User: How does this 65-residue minibinder sit on its target, phosphopantetheine adenylyltransferase from Alphaproteobacteria?

Target: MKIGLYPGTFDPITYGHMDIISRAVKLVDKLVIGVAVNESKGPLFSVEERVEMVLQETAEFAKDAVIEAKPFNNLLIHFADQCNAHAIVRGLRAVSDFEYEFQMVAMNQKMDSSIETVFLMADPEHQAVSSRLVKEIARLDGDIDLFVPDGVSQRLYAKYGKTK

Starting design: MKRFRVKFEGEGIRVSLYANEDKLKEVLRRFPNAVEVEREKDYRIFRFTYEGLPIVMAVYLLPPR

Predicted starting complex, target first:
């Protein structure tokens, strides 16, 4: 069984994340979507809310692989081992980010030489806006439908005391 | 489903990249010391050094979109 781990904060999940997930499910038998707790960074959504949104919005990709969403608060490589994942999936927006990723891969492979990192290049049109920017746009009464699914959009506006 | 890794000589920091031809060209421009050491229909393997790290990069080619 080929198990991959796609880690992120997903605060919230965006179409950019879904693009990477849609590609990753074609490479593995099971994709574990690791939701980083990240309490110190003050995420807008609780980890439970983020896991729920991830599962709801990725159900359509479950025809290609088993999809799980699990919170984690330990080192990524230790979490990968707990999941029996032999591949860590990373999405790339630009080639310049690739060099930072090499240093992370080197560190992870020193700790576990059996782990591999798989880079997937997102469609630039789907990867234009980060979760941080989406939250800021929603907070300022902007339209976010281009960047997140309707279910996520409604949850975002509700966090700011708004209706869509 | 194909395997992520291919057999290669020696040890190195292993990465896999799924990219079309245009993206691969952009990556190789950034790493001009990369040497193609294996070529197959669906993948190519490159070796290079990045800041002292010996990289082995398997590139799985995607069709144009």
């Amino acid at each position: 069984m080929k198990i991959g781990l796609y880690p992120g904060t997903f605060d919230p999940i965006t179409y950019g994340h879904m693009d990477i997930i849609s590609r990753a499910v074609k490479l593995v038998d099971k994709l574990v979507i690791g939701v980083a707790v990240n309490e110190s960074k003050g995420p807008l959504f609780s980890v439970e809310e983020r896991v729920e949104m991830v599962l709801q919005e990725t159900a359509e990709f479950a025809k290609d692989a088993v999809i799980e969403a699990k919170p984690f608060n330990n080192l990524l490589i230790h979490f990968a081992d707990q999941c029996n994942a032999h591949a860590i999936v990373r999405g790339l927006r630009a080639v310049s980010d690739f060099e930072y990723e090499f240093q992370m891969v080197a560190m992870n492979q020193k700790m576990d030489s059996s782990i591999e990192t798989v880079f997937l290049m997102a469609d630039p049109e789907h990867q234009a806006v980060s979760s941080r920017l989406v939250k800021e746009i929603a907070r300022l009464d902007g339209d976010i439908d281009l960047f997140v699914p309707d279910g996520v959009s409604q949850r975002l506006y509700a966090k700011y005391g708004k209706t869509k | 489903m194909k395997r992520f890794r291919v057999k290669f000589e020696g040890e190195g920091i292993r990465v896999s990249l799924y990219a079309n031809e245009d993206k691969l060209k952009e990556v190789l421009r950034r790493f001009p010391n990369a040497v193609e050491v294996e070529r197959e229909k669906d993948y190519r393997i490159f070796r290079f050094t990045y800041e002292g790290l010996p990289i082995v990069m398997a590139v799985y080619l995607l069709p144009p979109r």

Reply: Every verdict on binding comes from a computed assessment of the interface, and the structures too are predicted, not measured. The binder's second strand pairs with the target's strand at Thr117 and Phe119. Binder Val15, Leu17 and Phe31 help cover a hydrophobic patch formed by target Phe98, Phe102, Phe119 and Met121. At the edges, binder Arg5 and Arg30 form salt bridges with target Glu116 and Glu99, respectively. Each candidate changes the current lead, initially this design, and is compared with it.

User: Does Arg3Glu + Met57Lys make it bind better?

Reply: No, it is predicted to bind worse. Glu3 gains a salt bridge with target Arg23, but Lys57 loses methionine's contact with target Phe98, and the binder shifts. A charge beside that hydrophobic patch may cost more than the bridge earns.

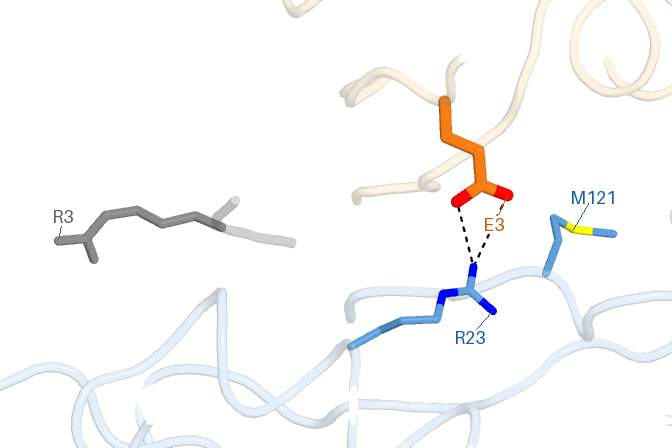
Arg3Glu near target Arg23 and Met121, with the old binder overlaid on the new pose; old side chains are gray, new ones orange and target residues blue. The close-ups each come from a single predicted structure, whose polar contacts are dashed; the description keeps to bonds found in a majority of the models.

User: Would you expect Arg3Gln + Lys23Asn to help?

Reply: Yes, it should help greatly, and this becomes the current lead. Position 3 has no steady contact either way. In the binder's first helix, Asn23 keeps lysine's contact with target Met121 and adds Val95. The pose shifts, bringing binder Phe8 against target Phe98 and Phe102. That aromatic packing may explain the gain, though neither change can be credited alone.

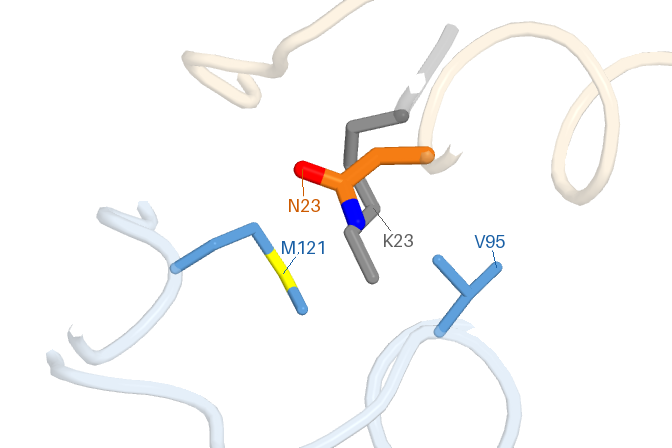
Lys23Asn with target Val95 and Met121.

User: What consequence does Arg5Tyr + Ser16Trp have?

Reply: Predicted binding becomes much weaker. Arg5 and Ser16 both bond to target Glu116 in the lead, and bulky aromatics may disrupt that polar cluster. With no reliable pose for this candidate, that is only a guess.

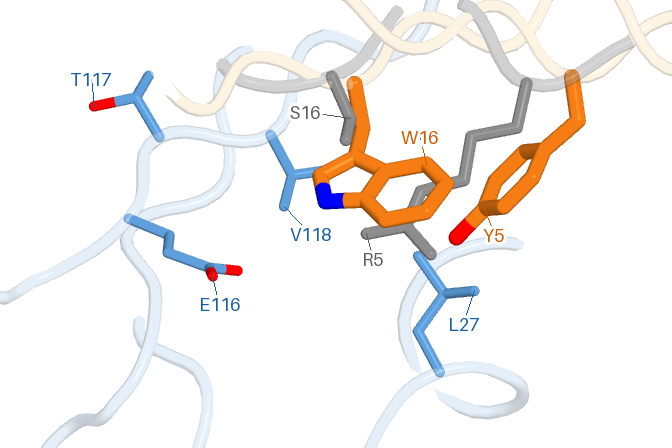
Ser16Trp and Arg5Tyr with target Leu27, Glu116, Thr117 and Val118.

User: Does Arg5Val + Gly12His + Arg14His improve binding?

Reply: No, modelled binding is far worse. Val5 cannot form the salt bridge with target Glu116, and loop residue 12 remains marginal. His14 makes a backbone hydrogen bond to target Gln109 but loses arginine's pairing with Thr117. The binder moves, and its Phe8 leaves the patch.

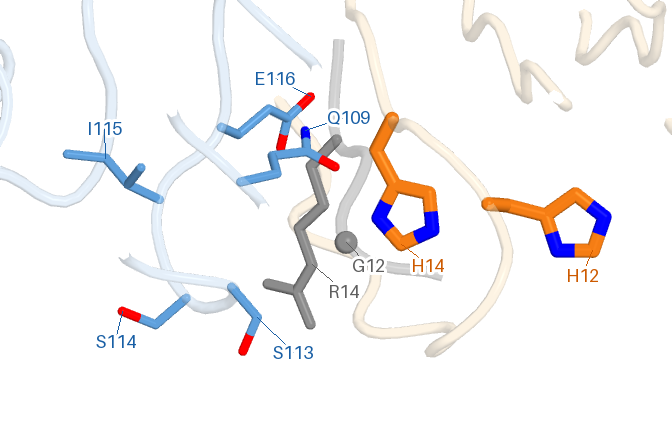
Arg14His and Gly12His with target Gln109, Ser113 and Glu116.

User: Should Phe8Met + Arg30Met help it engage?

Reply: No, it should hinder engagement severely. Met8 loses the ring's contacts with target Phe98 and Phe102, while Met30 trades the Glu99 salt bridge for contact with target Val95. Two likely anchors disappear together, and the pose shifts.

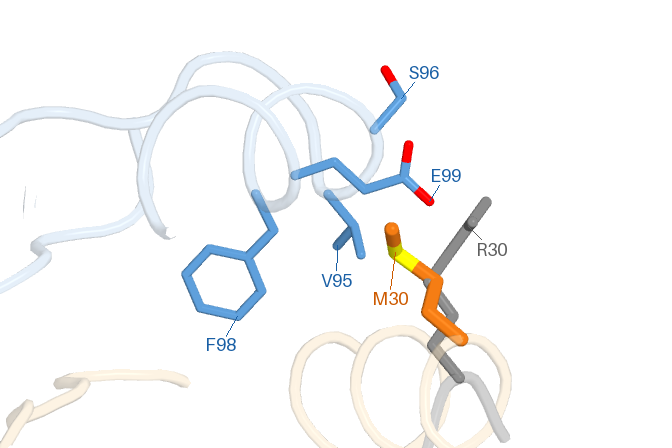
Arg30Met with target Val95, Ser96, Phe98 and Glu99.

User: What does Glu11Lys + Ile13Val + Asn23Lys do to binding?

Reply: It becomes much weaker in the prediction. Loop residue 11 has no steady contact either way, and Val13 adds target Val105 to Ala106. Restoring Lys23, however, loses target Val95, and binder Phe8 slips off the patch. This hints that Asn23 supports the lead's pose.

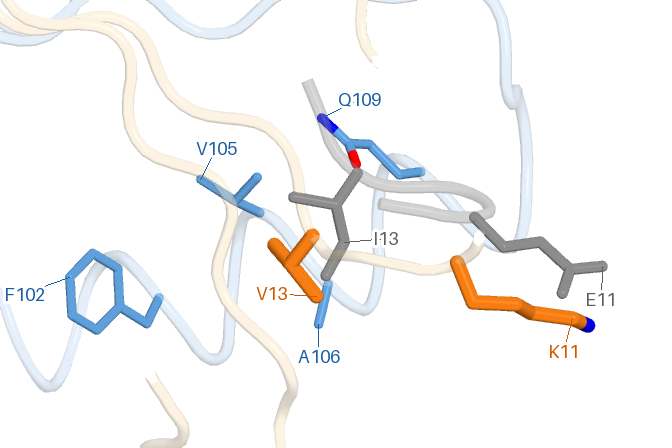
Ile13Val and Glu11Lys with target Phe102, Val105, Ala106 and Gln109.

User: Does Glu11Ile + Arg30Ile bind better?

Reply: No, it is predicted to bind far worse. Ile11 finds no steady partner. Ile30 rests on target Val95, losing Ser96 and the Glu99 salt bridge, and binder Phe8 loses its packing. A hydrophobic side chain seems a poor match for this acidic edge.

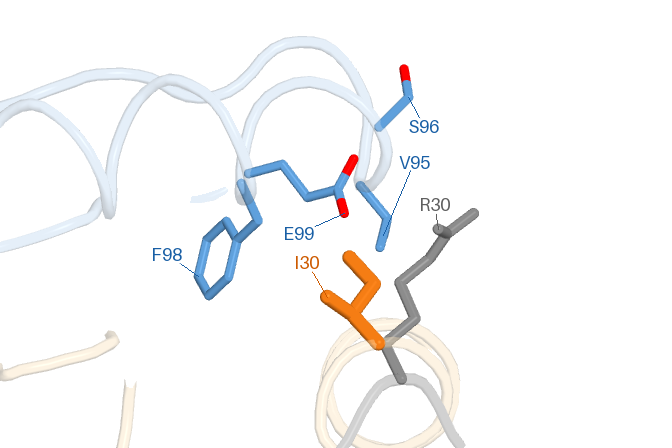
Arg30Ile with target Val95, Ser96 and Glu99.

User: Would you expect Arg5Gly + Phe31Met + Leu53Phe to help?

Reply: No, it should hinder considerably. Gly5 has a backbone hydrogen bond to target Glu116 instead of a salt bridge. Met31 keeps target Phe102 but loses Phe98. Phe53 newly reaches target Ala106, apparently too little compensation as the binder shifts.

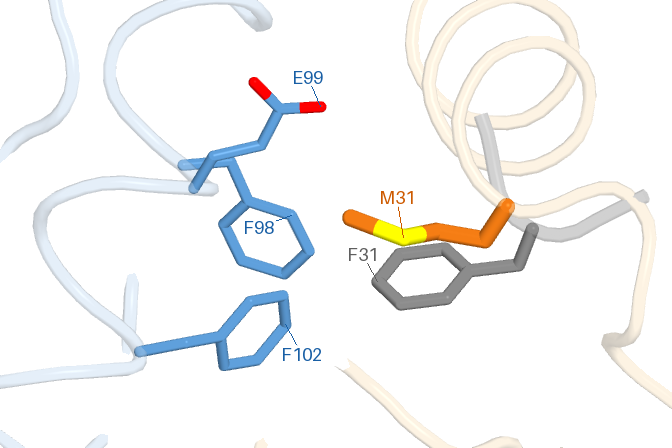
Phe31Met with target Phe98, Glu99 and Phe102.

User: What follows from Phe8Trp + Leu53Ile + Ile55Gln?

Reply: Computed binding becomes much weaker. Trp8 loses both target phenylalanines, so a larger ring is no automatic substitute. Ile53 gains target Lys110, and Gln55 keeps Phe102 while adding a hydrogen bond to target Gln109, but the shifted binder loses Arg5's salt bridge.

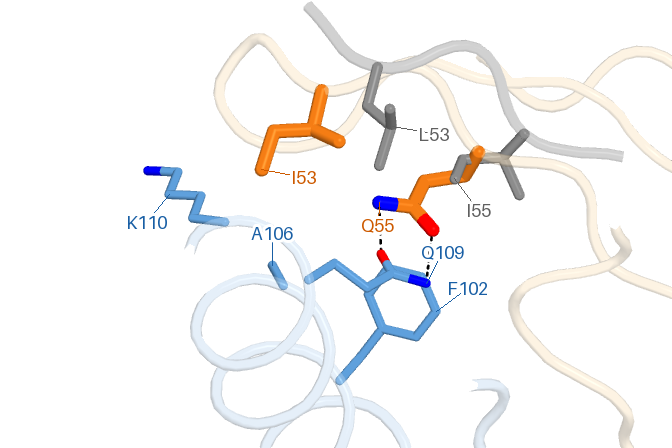
Ile55Gln and Leu53Ile with target Phe102, Ala106, Gln109 and Lys110, the old binder overlaid on the new pose.

User: Does Glu11Asp + Ile13Tyr improve binding?

Reply: No, predicted binding is worse. Asp11 has no steady contact. Tyr13 keeps target Ala106 and reaches Lys110, but binder Phe8 comes off the patch. The ring may be too large to sit against this helix without displacing the binder.

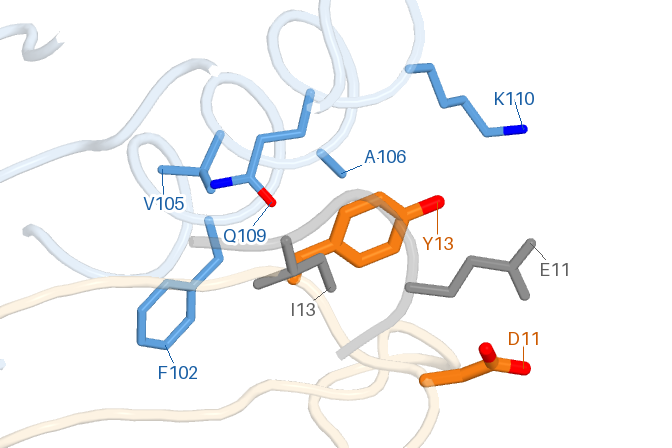
Ile13Tyr and Glu11Asp with target Val105, Ala106 and Lys110.

User: Should Leu17Val + Tyr18His + Tyr50Phe help engagement?

Reply: No, it should hinder it badly. Val17 keeps leucine's partners. His18 gains backbone pairing with target Met121 but loses Val118, and Phe50 exchanges target Gln103 and Ala106 for Glu99. Smaller side chains may fill the interface less well, and binder Phe8 again loses its hold.

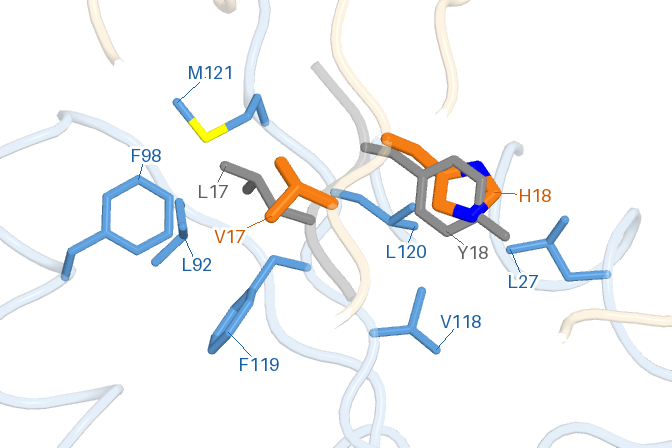
Tyr18His and Leu17Val with target Leu27, Val118, Phe119 and Met121.

User: What consequence does Ile13Leu + Val59Ala + Leu61Pro have?

Reply: Predicted binding becomes stronger, making this the current lead. Ile13 touches only target Ala106, whereas Leu13 also reaches Phe102 and Val105. Positions 59 and 61 have no steady contacts before or after. The pose holds, and binder Tyr18 adds backbone pairing with target Met121. Leucine's fit is the likeliest explanation, although it is not tested alone.

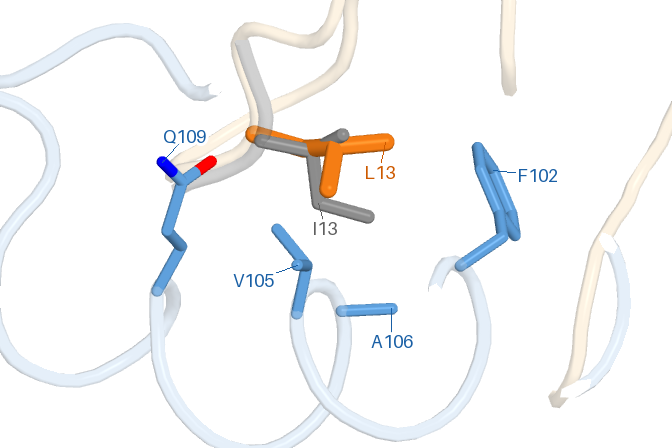
Ile13Leu with target Phe102, Val105 and Ala106.

User: Does Phe8Lys + Tyr18Arg bind better?

Reply: No, it is predicted to bind far worse, with no trustworthy pose. In the lead, Phe8 covers the two target phenylalanines, and Tyr18 lies on target Leu27, Val118 and Leu120. Charged side chains probably suit neither hydrophobic surface.

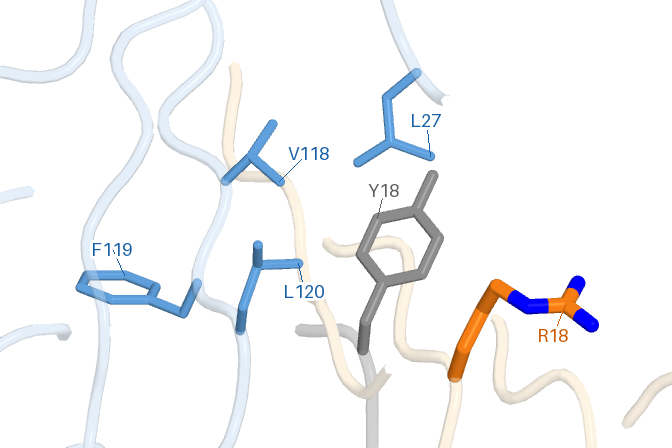
Tyr18Arg with target Leu27, Val118 and Leu120, the variant overlaid on the earlier pose.

User: Would you expect Lys7Trp + Leu17Ile + Arg30Lys to help?

Reply: No, it should hinder greatly. Trp7 packs against target Glu116, which lysine only grazes, and Ile17 keeps leucine's partners. Lys30 retains only target Val95, losing Ser96 and the Glu99 bridge. Positive charge alone seems insufficient there; arginine's reach may matter.

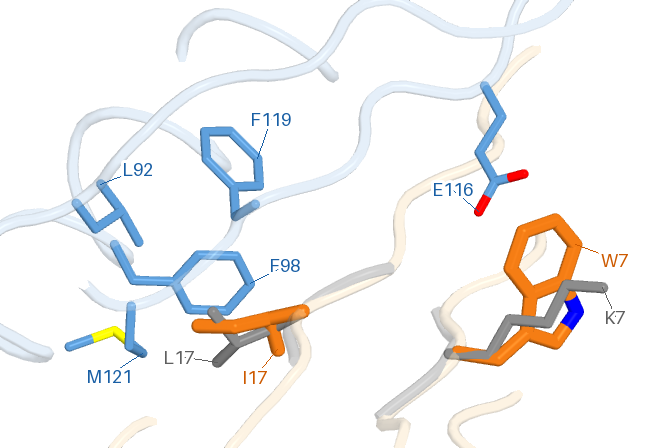
Leu17Ile and Lys7Trp with target Phe98, Glu116, Phe119 and Met121.

User: What does Leu13Ile + Ser16Leu + Arg65Asn do?

Reply: Modelled binding becomes much weaker. Ile13 loses target Val105. Leu16 keeps the strand pairing and touches target Val118, but the hydrogen bond to Glu116 goes, as does binder Arg5's salt bridge. At the binder's tail, Asn65 gives up a bridge to target Asp123, along with a like-charge contact with target Arg23.

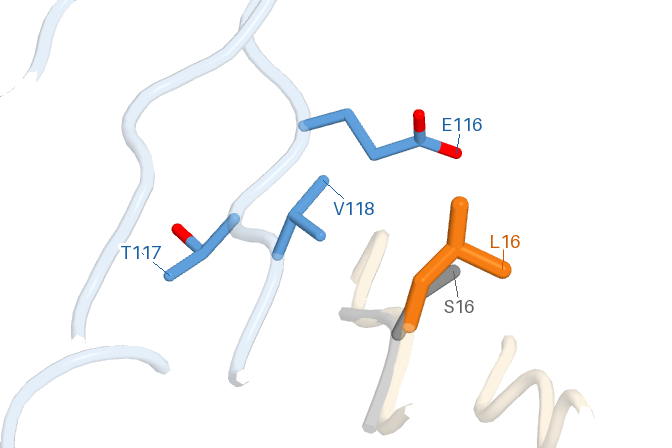
Ser16Leu with target Glu116, Thr117 and Val118.

User: Does Ala19Lys + Glu26Asp + Arg30Glu improve binding?

Reply: No, predicted binding is far worse. Lys19 only brushes the target, and Asp26 keeps target Val95. Glu30 retains arginine's neighbors but cannot bridge to target Glu99, which it probably repels. Binder Asn23 also loses both its contacts.

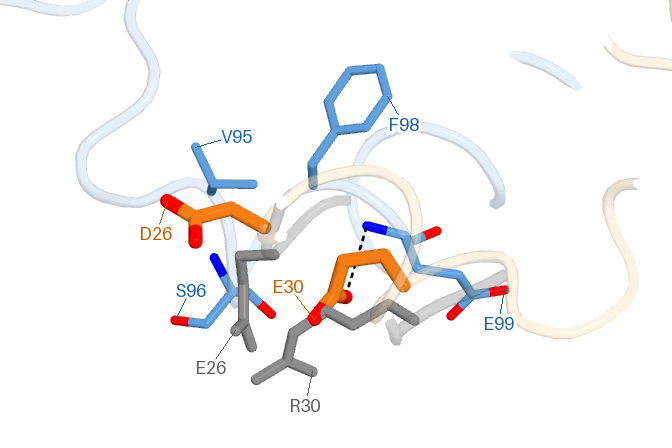
Arg30Glu and Glu26Asp with target Val95, Ser96 and Glu99.

User: Should Arg14Gln + Phe31Trp help it engage?

Reply: No, predicted engagement seems unaffected, so the lead stays. Gln14 keeps the pairing with target Thr117 and hydrogen-bonds to the backbone of target Ser113 instead of Ser114, though its Gln109 bond goes. Trp31 keeps both target phenylalanines and adds Glu99. Each seems to preserve the old residue's main role.

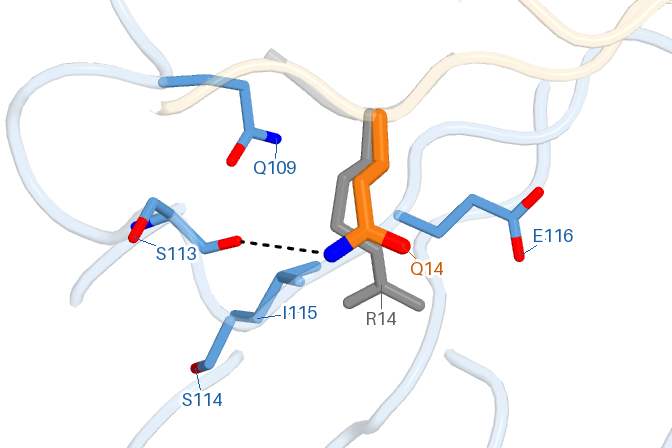
Arg14Gln with target Gln109, Ser113, Ser114 and Glu116.

User: What consequence does Glu38Lys + Ala59Val have?

Reply: Essentially none; predicted binding is unchanged, and the lead stays. Neither strand position contacts the target steadily, before or after. Restoring Val59 without evident cost suggests that alanine contributes little there.

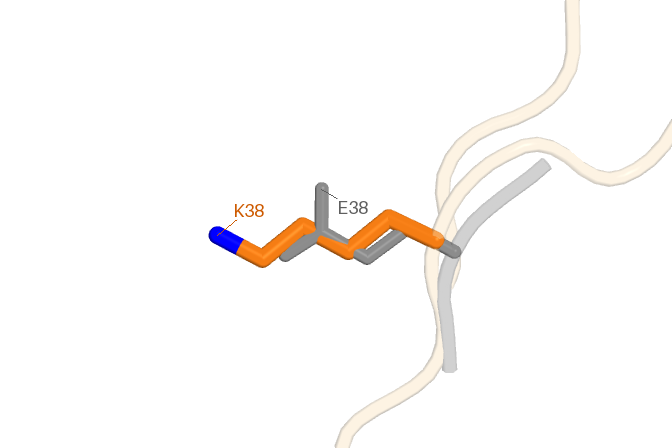
Glu38Lys, with no target residue close enough to draw.

User: Does Ser16Tyr + Arg30Glu bind better?

Reply: No, it is predicted to bind worse. Tyr16 keeps the strand pairing and packs on target Glu116 and Val118, but serine's hydrogen bond and binder Arg5's bridge both vanish. Glu30 replaces a salt bridge with a negative charge beside target Glu99.

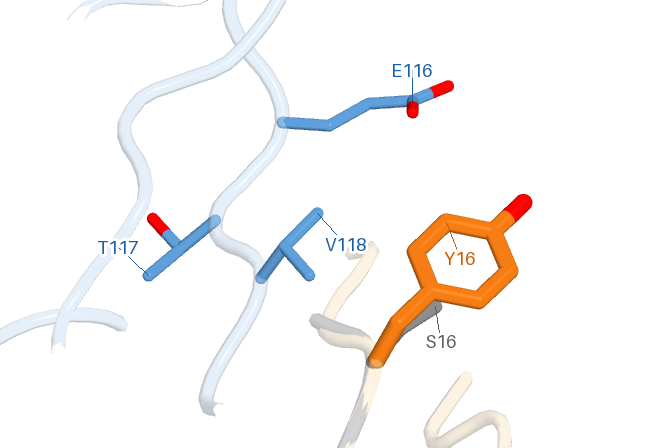
Ser16Tyr with target Glu116, Thr117 and Val118.

User: Which design is best overall, and what does this target want?

Reply: The best carries Arg3Gln + Ile13Leu + Lys23Asn + Val59Ala + Leu61Pro. It has a confidently modelled interface and is predicted to bind far better than the start.

Final design: MKQFRVKFEGEGLRVSLYANEDNLKEVLRRFPNAVEVEREKDYRIFRFTYEGLPIVMAAYPLPPR

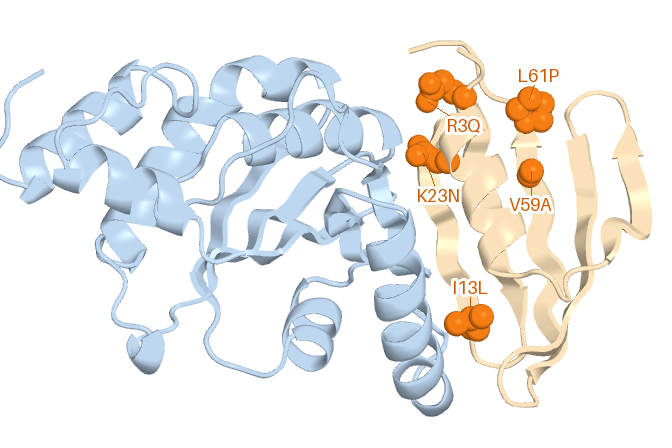
The final complex, with the target pale blue, the binder pale orange and side chains that differ from the start as orange spheres.

The predictions favor a binder strand paired with target Thr117, Phe119 and Met121, flanked by close hydrophobic packing. Binder Phe8, Val15, Leu17 and an aromatic at 31 cover the patch around target Phe98 and Phe102. Leu13 fits against the target helix, Tyr50 meets target Phe102, Gln103 and Ala106, and Tyr18 covers target Leu27, Val118 and Leu120. A small, neutral Asn23 suits the spot beside target Val95 and Met121.

At the polar edges, they favor binder Arg5 and a small Ser16 for target Glu116, and Arg30 for target Glu99. They disfavor bulk at 16, charges on the hydrophobic surfaces, replacing Arg30, and new contacts gained at the expense of Phe8's packing. Since the changes always come in groups, these preferences for individual residues remain inferences.